The starting design is an antibody Fv that sits against two helices and the neighbouring loops and strand of its target, a bacterial winged helix-turn-helix transcriptional regulator. All structures and binding effects here are computed estimates that experiments would need to confirm.

Target: MSSVPRPCVCTTVRRASRILARAFDACLESAGLNVTQLAVLRAIQRHPGEPLSRVAQDLCMDRTSLYRAVTPMQRDGWVRVSTGADARSRAAKLTSRGCHVLEAADPTWGRLQTDIVERFGRDKWALLIAELERLAACTELSTSA

Starting design: VH: QVQLQESGPGLVKPSETLSLTCTVSGFSSSVDDWHWVRQAPGKGLEWLGVIYSKGKADYNTPFTSRLTISVDTSKNQFSLKLSSVTAADTAVYYCARRKGAGLDHWGQGTLVTVSS VL: EIVLTQSPDFQSVTPKEKVTITCRASQSVDGFLHWYQQKPDQSPKLLIKHATELQSGIPSRFSGSGSGTDFTLTINSLEAEDAATYYCQQDGDDILTFGQGTKLEIK

Structure prediction before any mutation:
């Protein structure tokens, strides 16, 4: 291999992710949460009562990072964590308070989301999302094997 | 710092609607939620309900048919309407804030007497 | 509905004594149990949240313990100003409930 393509795909995506997260965290500060918490609340809302391990899988988060995000939300009463059907598993659901935190955060998140997408270009944004999904898929081994 | 103040009529006739307003001043966030609690003379605290900043409410079970809580974010106010009142609804009514957990700020309370 | 039962309903106490008030929940509220003090003709005042966390400005003689269904408020050296009614309250469910109250009077 005479040359390795540059820049590093991992570093490039991580840098973009951190820049975006900082902007969304600043935007969401008045709503009392960060963008990671927003993503976790949305994931729990989609799958109420499912094990936290499945929420971690849905978001591609390691278990430690997920628990670190959930703990303060549990203390604030946004998420109720209980013993699942298996006494060793932990399941999560949104409380009424958690649902309303999501609803309160939506306008603030939506303004920044819309602004970024419009400045980037809607057609370019749609293409970028599809290409990010394809790039992530390039890390998978063939499942036919 | 958050301050809460109840206002409304101190006397209400039986079968009519009790109507109170809580005015919120000072710093608050969209994740704070707003409660009504009452206390009949010589009795304990009774939670009535909560309203969230987006206008949804949860009510204590005995009050689901008679109680409406609403919010006017443009005026920093939330309100209580309790219909079909009787002497049993005579109480001091408090508004309160929850930030995260527990009711950490309370109004001074207003006595509402239900009498002919 | 989660019912909170306090004990005792009333206690006449001597200054400097240790006072213990209990609160039992009909089902687990995890750590979502809070304690309030209400002096005559005053609004309730949050003392302790999350069973054990003392609110800013509350004297260190107050402490809380417990989790799940059994909770305790302790006043380690009672002062005359602590004569009040004490309430536990849970918000581990969407419907909040209060205990019936415990009135402390000074002998």
């Amino acid at each position: 291999m005479s040359s390795v393509p540059r820049p590093c795909v991992c570093t490039t995506v991580r840098r973009a992710s951190r820049i975006l997260a900082r902007a969304f965290d600043a935007c969401l500060e008045s709503a009392g949460l960060n963008v990671t918490q927003l993503a976790v609340l949305r994931a729990i809302q989609r799958h109420p009562g499912e094990p936290l391990s499945r929420v971690a899988q849905d978001l591609c988060m390691d278990r430690t990072s997920l628990y670190r995000a959930v703990t303060p939300m549990q203390r604030d009463g946004w998420v109720r964590v209980s013993t699942g059907a298996d006494a060793r598993s932990r399941a999560a659901k949104l409380t009424s308070r958690g649902c309303h935190v999501l609803e309160a955060a939506d306008p603030t998140w939506g303004r920044l989301q819309t602004d970024i997408v419009e400045r980037f270009g809607r057609d370019k944004w749609a293409l970028l999302i599809a290409e990010l999904e394809r790039l992530a898929a390039c890390t998978e081994l063939s499942t036919s094997a | 710092q958050v301050q809460l103040q109840e206002s409304g009529p101190g006397l209400v006739k039986p079968s009519e609607t009790l109507s109170l307003t809580c005015t919120v001043s000072g710093f608050s966030s969209s994740v704070d939620d707003w409660h009504w609690v009452r206390q009949a003379p010589g009795k304990g605290l009774e939670w009535l309900g909560v309203i969230y900043s987006k206008g949804k409410a949860d009510y204590n079970t005995p009050f689901t048919s008679r109680l409406t809580i609403s919010v006017d974010t443009s005026k920093n106010q939330f309100s209580l309407k309790l219909s079909s009142v009787t002497a049993a609804d005579t109480a001091v009514y408090y508004c309160a804030r929850r930030k995260g957990a527990g009711l950490d700020h309370w109004g001074q309370g207003t006595l509402v007497t239900v009498s002919s | 509905e989660i019912v909170l039962t306090q004990s005792p309903d009333f206690q006449s106490v001597t200054p400097k004594e240790k006072v213990t008030i209990t609160c039992r929940a009909s089902q687990s509220v995890d750590g979502f149990l809070h304690w309030y003090q209400q002096k005559p003709d005053q609004s309730p005042k949050l003392l302790i949240k999350h069973a054990t966390e003392l609110q800013s400005g509350i004297p260190s003689r107050f402490s809380g313990s417990g989790s799940g269904t059994d909770f305790t408020l302790t006043i380690n050296s009672l002062e005359a100003e602590d004569a009040a009614t004490y309430y536990c309250q849970q918000d581990g469910d969407d419907i909040l409930t209060f205990g019936q109250g415990t009135k402390l009077e000074i002998k």

With each chain numbered sequentially, VH gathers its loops around the target helix bearing R97, H100, E103 and A104, while VH V31 rests against target G32, W78 and V101. VL reaches target R75, R80 and S96. Each design below makes one replacement in the parent sequence, meaning the best so far.

The first design is VH Y52S. In the parent sequence, this CDR-H2 tyrosine lies against target R97 and H100. Set against that parent, the design is predicted to bind worse. It yields no reliable pose, but a reasonable inference is that serine is too small to cover the surface the ring did.

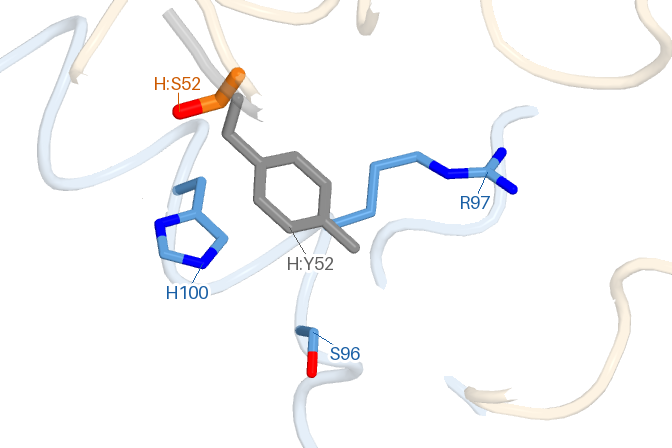
VH Y52S laid onto the parent pose, with the old side chain gray, the new one orange, and target S96, R97 and H100 blue. These views use one predicted model apiece and draw its polar contacts as dashes; the text follows the consensus of the predictions, so the two can differ.

VH Y52H puts a different ring in place of the same tyrosine beside target R97 and H100. This variant is predicted to lower affinity, and its placement is uncertain. Histidine is smaller and more polar, so both results suggest that the position favors a large aromatic face.

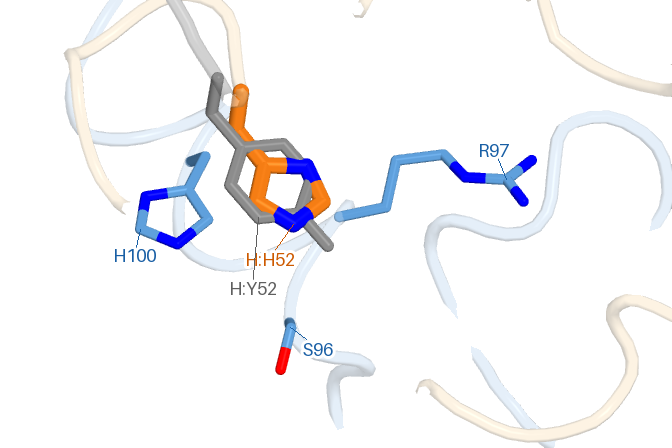
VH Y52H laid onto the parent pose, near target S96, R97 and H100.

VH K56Y replaces a CDR-H2 lysine that touches target H100 and forms a salt bridge with target E103. Once it is made, the modelled interaction is about as strong as in the parent sequence. The binder adopts a different pose, with the tyrosine against target R97, so the new contact may offset those lost. The parent keeps its lysine.

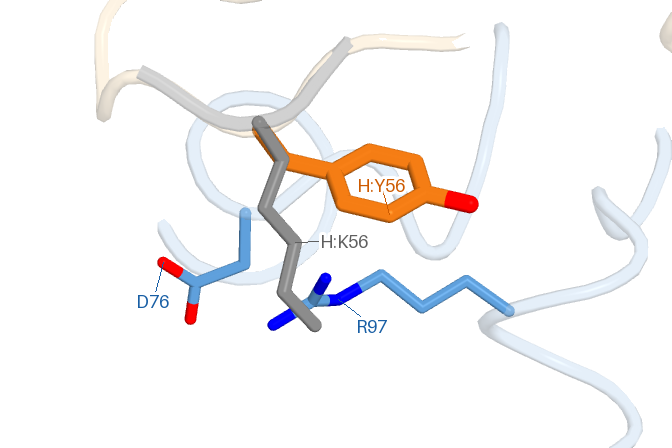
VH K56Y with target D76 and R97, the old binder laid onto the new pose.

VL D94H changes a CDR-L3 aspartate that sits against target S96 and hydrogen bonds to both its backbone and side chain. Given this replacement, binding is expected to diminish. No dependable pose emerges. A compact carboxylate is well suited to accepting hydrogen bonds from a serine, and a bulkier ring probably cannot reproduce that geometry.

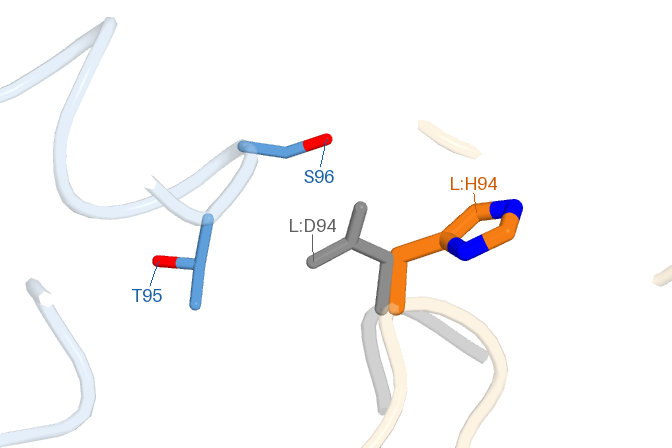
VL D94H laid onto the parent pose, beside target T95 and S96.

VL S28W places tryptophan in CDR-L1, where the serine has no steady contact with the target. The prediction comes out worse than for the parent sequence. With no trustworthy pose and no direct contact to lose, the contacts do not explain this result.

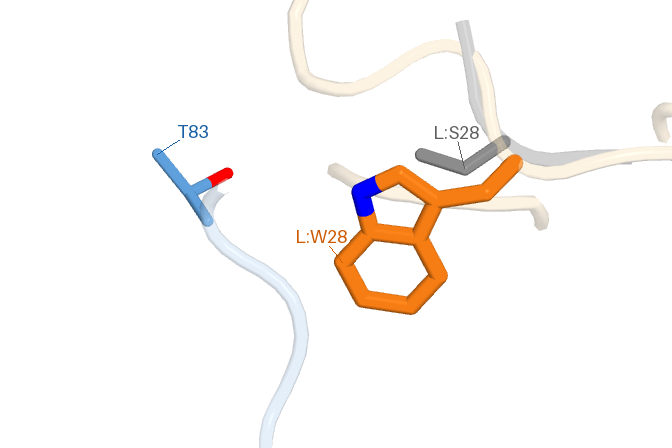
VL S28W shown with target T83.

VL H50D replaces a CDR-L2 histidine that leans on target R75 and hydrogen bonds to its backbone. The computation classes this variant as affinity-lowering and cannot place it with confidence. An acid near an arginine sounds attractive, but the shorter aspartate probably loses the ring's packing, and it cannot normally donate a hydrogen bond to a backbone carbonyl.

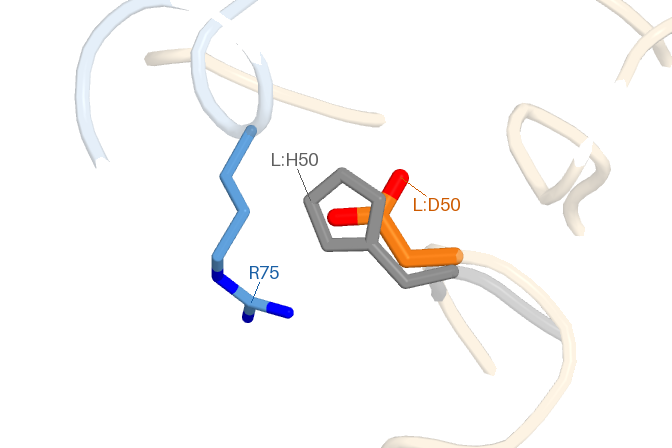
VL H50D laid onto the parent pose, next to target R75.

VH K54D reverses the charge of a CDR-H2 lysine that touches target A104. With this change, the predicted interaction is strengthened. The aspartate hydrogen bonds to target H100 and nestles against H100 and E103. Elsewhere, VH S30 gains a backbone-to-backbone hydrogen bond with the target's own S30. These bonds plausibly account for the gain, despite the acidic target E103 nearby. VH K54D joins the parent sequence.

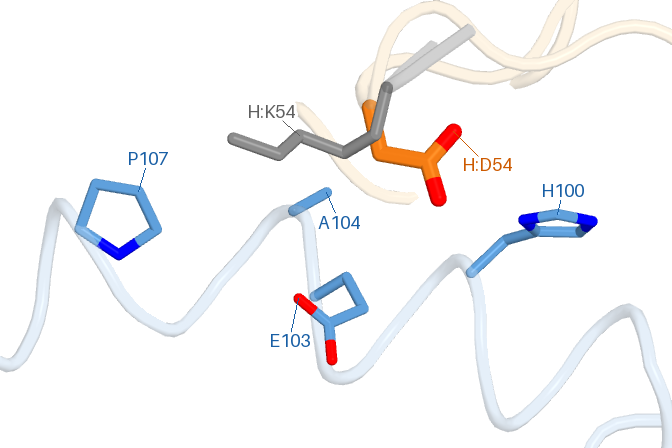
VH K54D among target H100, E103, A104 and P107.

VH K56S revisits a lysine that, in the new parent sequence, still lies against target H100 but no longer bridges to target E103. Given serine here, the model expects greatly diminished binding and offers no convincing pose. Tyrosine was tolerated, albeit in an earlier parent and another pose, so size and reach may matter more here than charge.

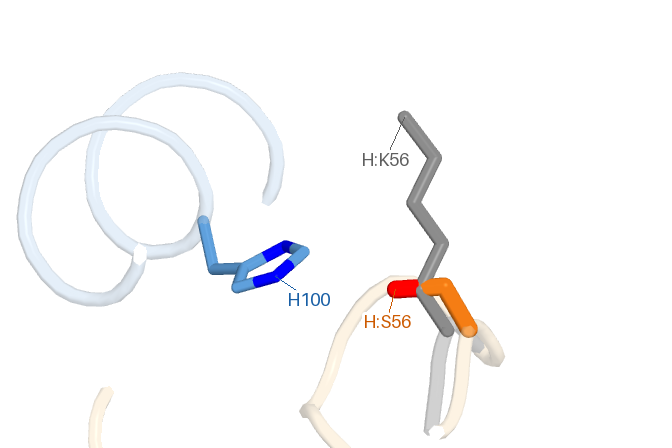
VH K56S beside target H100.

VH D33L replaces a CDR-H1 aspartate that forms a salt bridge with target R97 in the starting design, though it only grazes R97 in the current parent. Compared with that parent, predicted binding is far worse, and the pose is unresolved. Charge may be the reason: target R97 lies close to the likewise positive VH R98, and leucine removes a negative charge that could ease their repulsion.

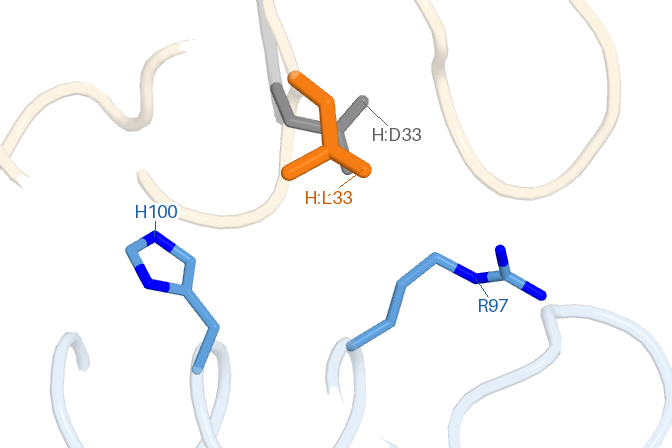
VH D33L with target R97 and H100.

VH S29L enlarges a CDR-H1 serine that just brushes target S30, A31 and G32. This variant is predicted to lower affinity sharply, with no reliable placement. Such light contacts hardly explain so large a loss, though leucine may crowd the target or disturb the shape of its own loop.

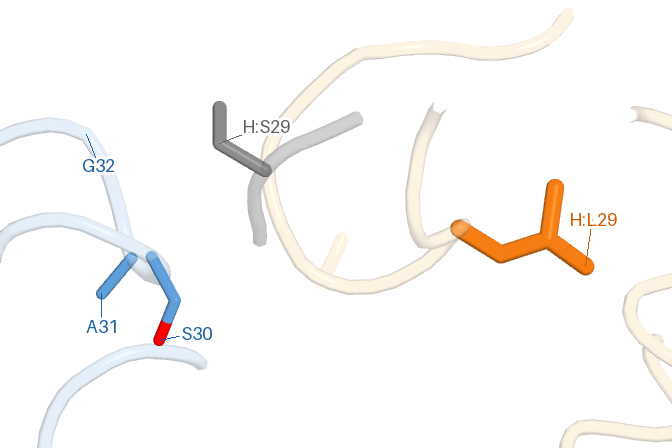
VH S29L laid onto the parent pose, near target S30, A31 and G32.

VL E53N replaces the CDR-L2 glutamate that forms a salt bridge with target R75. Once it is made, the modelled interaction is badly undermined, and the binder finds no clear position. Asparagine is shorter and neutral, making loss of the charge pair the likely cause.

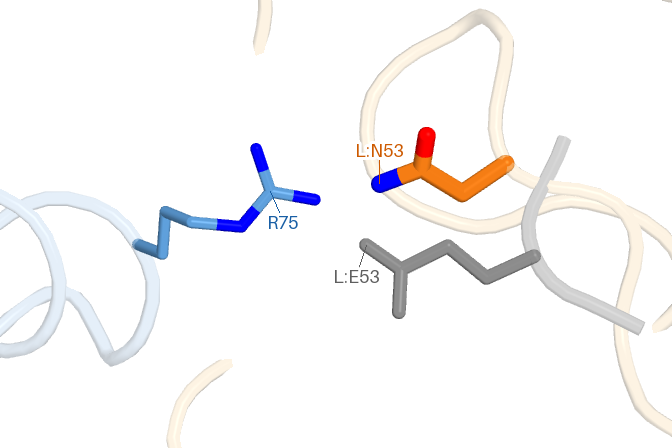
VL E53N next to target R75.

VH S30P changes a CDR-H1 serine that hydrogen bonds to the backbones of target S30 and A31 and rests on A31. Given proline here, binding is expected to improve. The hydrogen bonds disappear, and the ring lies against target S30, A31 and G32. Snug packing, perhaps helped by a stiffer loop, seems to outweigh the lost bonds. The parent sequence now carries VH S30P/K54D.

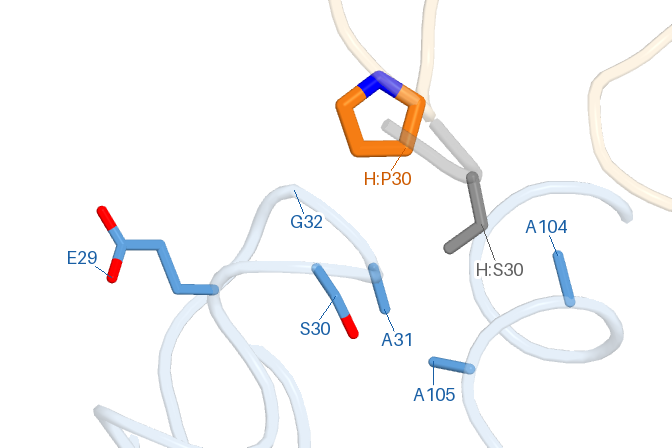
VH S30P with target E29, S30, A31, G32, A104 and A105.

VL G92Y adds a side chain to a CDR-L3 glycine that hydrogen bonds to target R80 through its backbone. Against the parent sequence, the prediction is better. Tyrosine keeps that backbone bond, adds a side-chain hydrogen bond to R80 and lies against it. The benefit probably comes from building on an existing contact without disturbing it. This replacement is carried forward too.

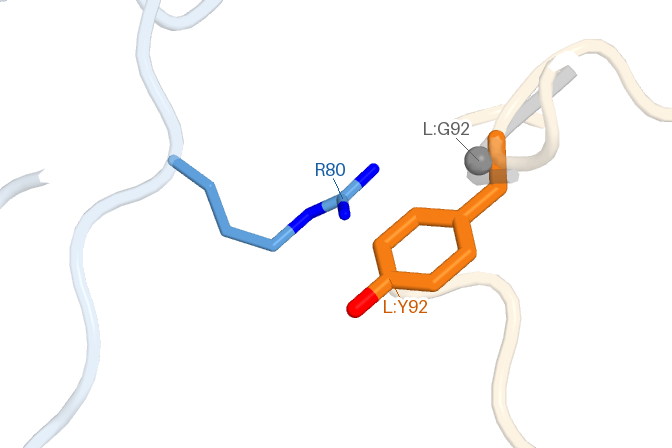
VL G92Y beside target R80.

VH D54R replaces the aspartate that now hydrogen bonds to target H100 and touches target H100, E103 and A104. The variant is computed to be strongly affinity-lowering. Arginine still touches E103 and A104, but loses H100 and forms no salt bridge with E103. VH P30 also loses contact with target G32. Since lysine and arginine both trail aspartate, this position appears to prefer a short partner for target H100 over a long, positive side chain.

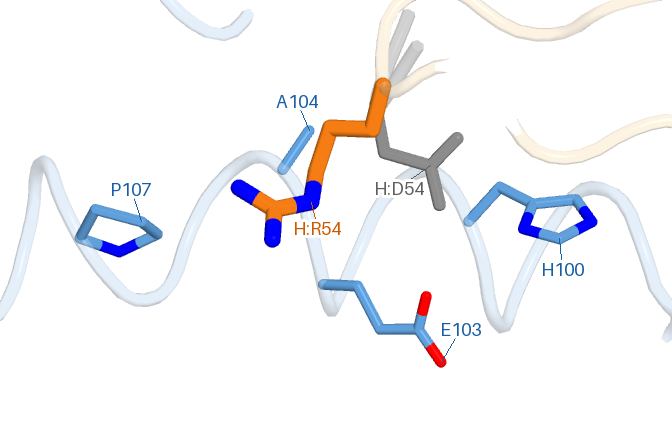
VH D54R among target H100, E103, A104 and P107.

The best design of the series combines VH S30P/K54D with VL G92Y. It is predicted to bind far better than the starting design, with moderate confidence in the modelled interface.

Final design: VH: QVQLQESGPGLVKPSETLSLTCTVSGFSSPVDDWHWVRQAPGKGLEWLGVIYSDGKADYNTPFTSRLTISVDTSKNQFSLKLSSVTAADTAVYYCARRKGAGLDHWGQGTLVTVSS VL: EIVLTQSPDFQSVTPKEKVTITCRASQSVDGFLHWYQQKPDQSPKLLIKHATELQSGIPSRFSGSGSGTDFTLTINSLEAEDAATYYCQQDYDDILTFGQGTKLEIK

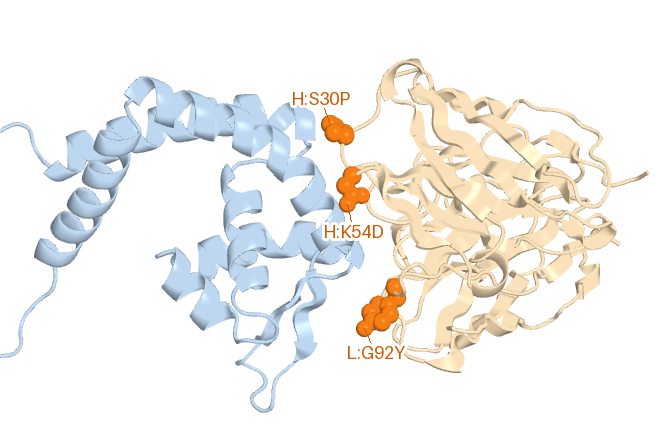
The whole final complex, with the target pale blue, the binder pale orange, and the side chains of VH S30P/K54D and VL G92Y as orange spheres.

For this target, the predictions favor a binder that attends to H100 and three arginines. Target H100 is best served by a large aromatic at VH 52, a short hydrogen-bonding acid at VH 54 and a side chain with reach at VH 56. Target R97 pairs with the acid of VH D33 and the backbone of VH G100. Target R75 favors glutamate at VL 53 and histidine at VL 50, with VL F32 alongside, while target R80 suits tyrosine at VL 92. Proline at VH 30 fits target S30 to G32, beside the untested packing of VH V31. Aspartate is also favored over histidine at VL 94, although its early bonds to target S96 are not among the final contacts.

The predictions argue against shrinking VH 52 or VH 56, neutralizing VH D33 or VL E53, placing a long positive side chain at VH 54, or adding bulk at VH 29 or VL 28. They also caution against choosing by charge alone: at VL 50 and VH 54, the residue that packs and hydrogen bonds is preferred to one that merely complements a nearby charge.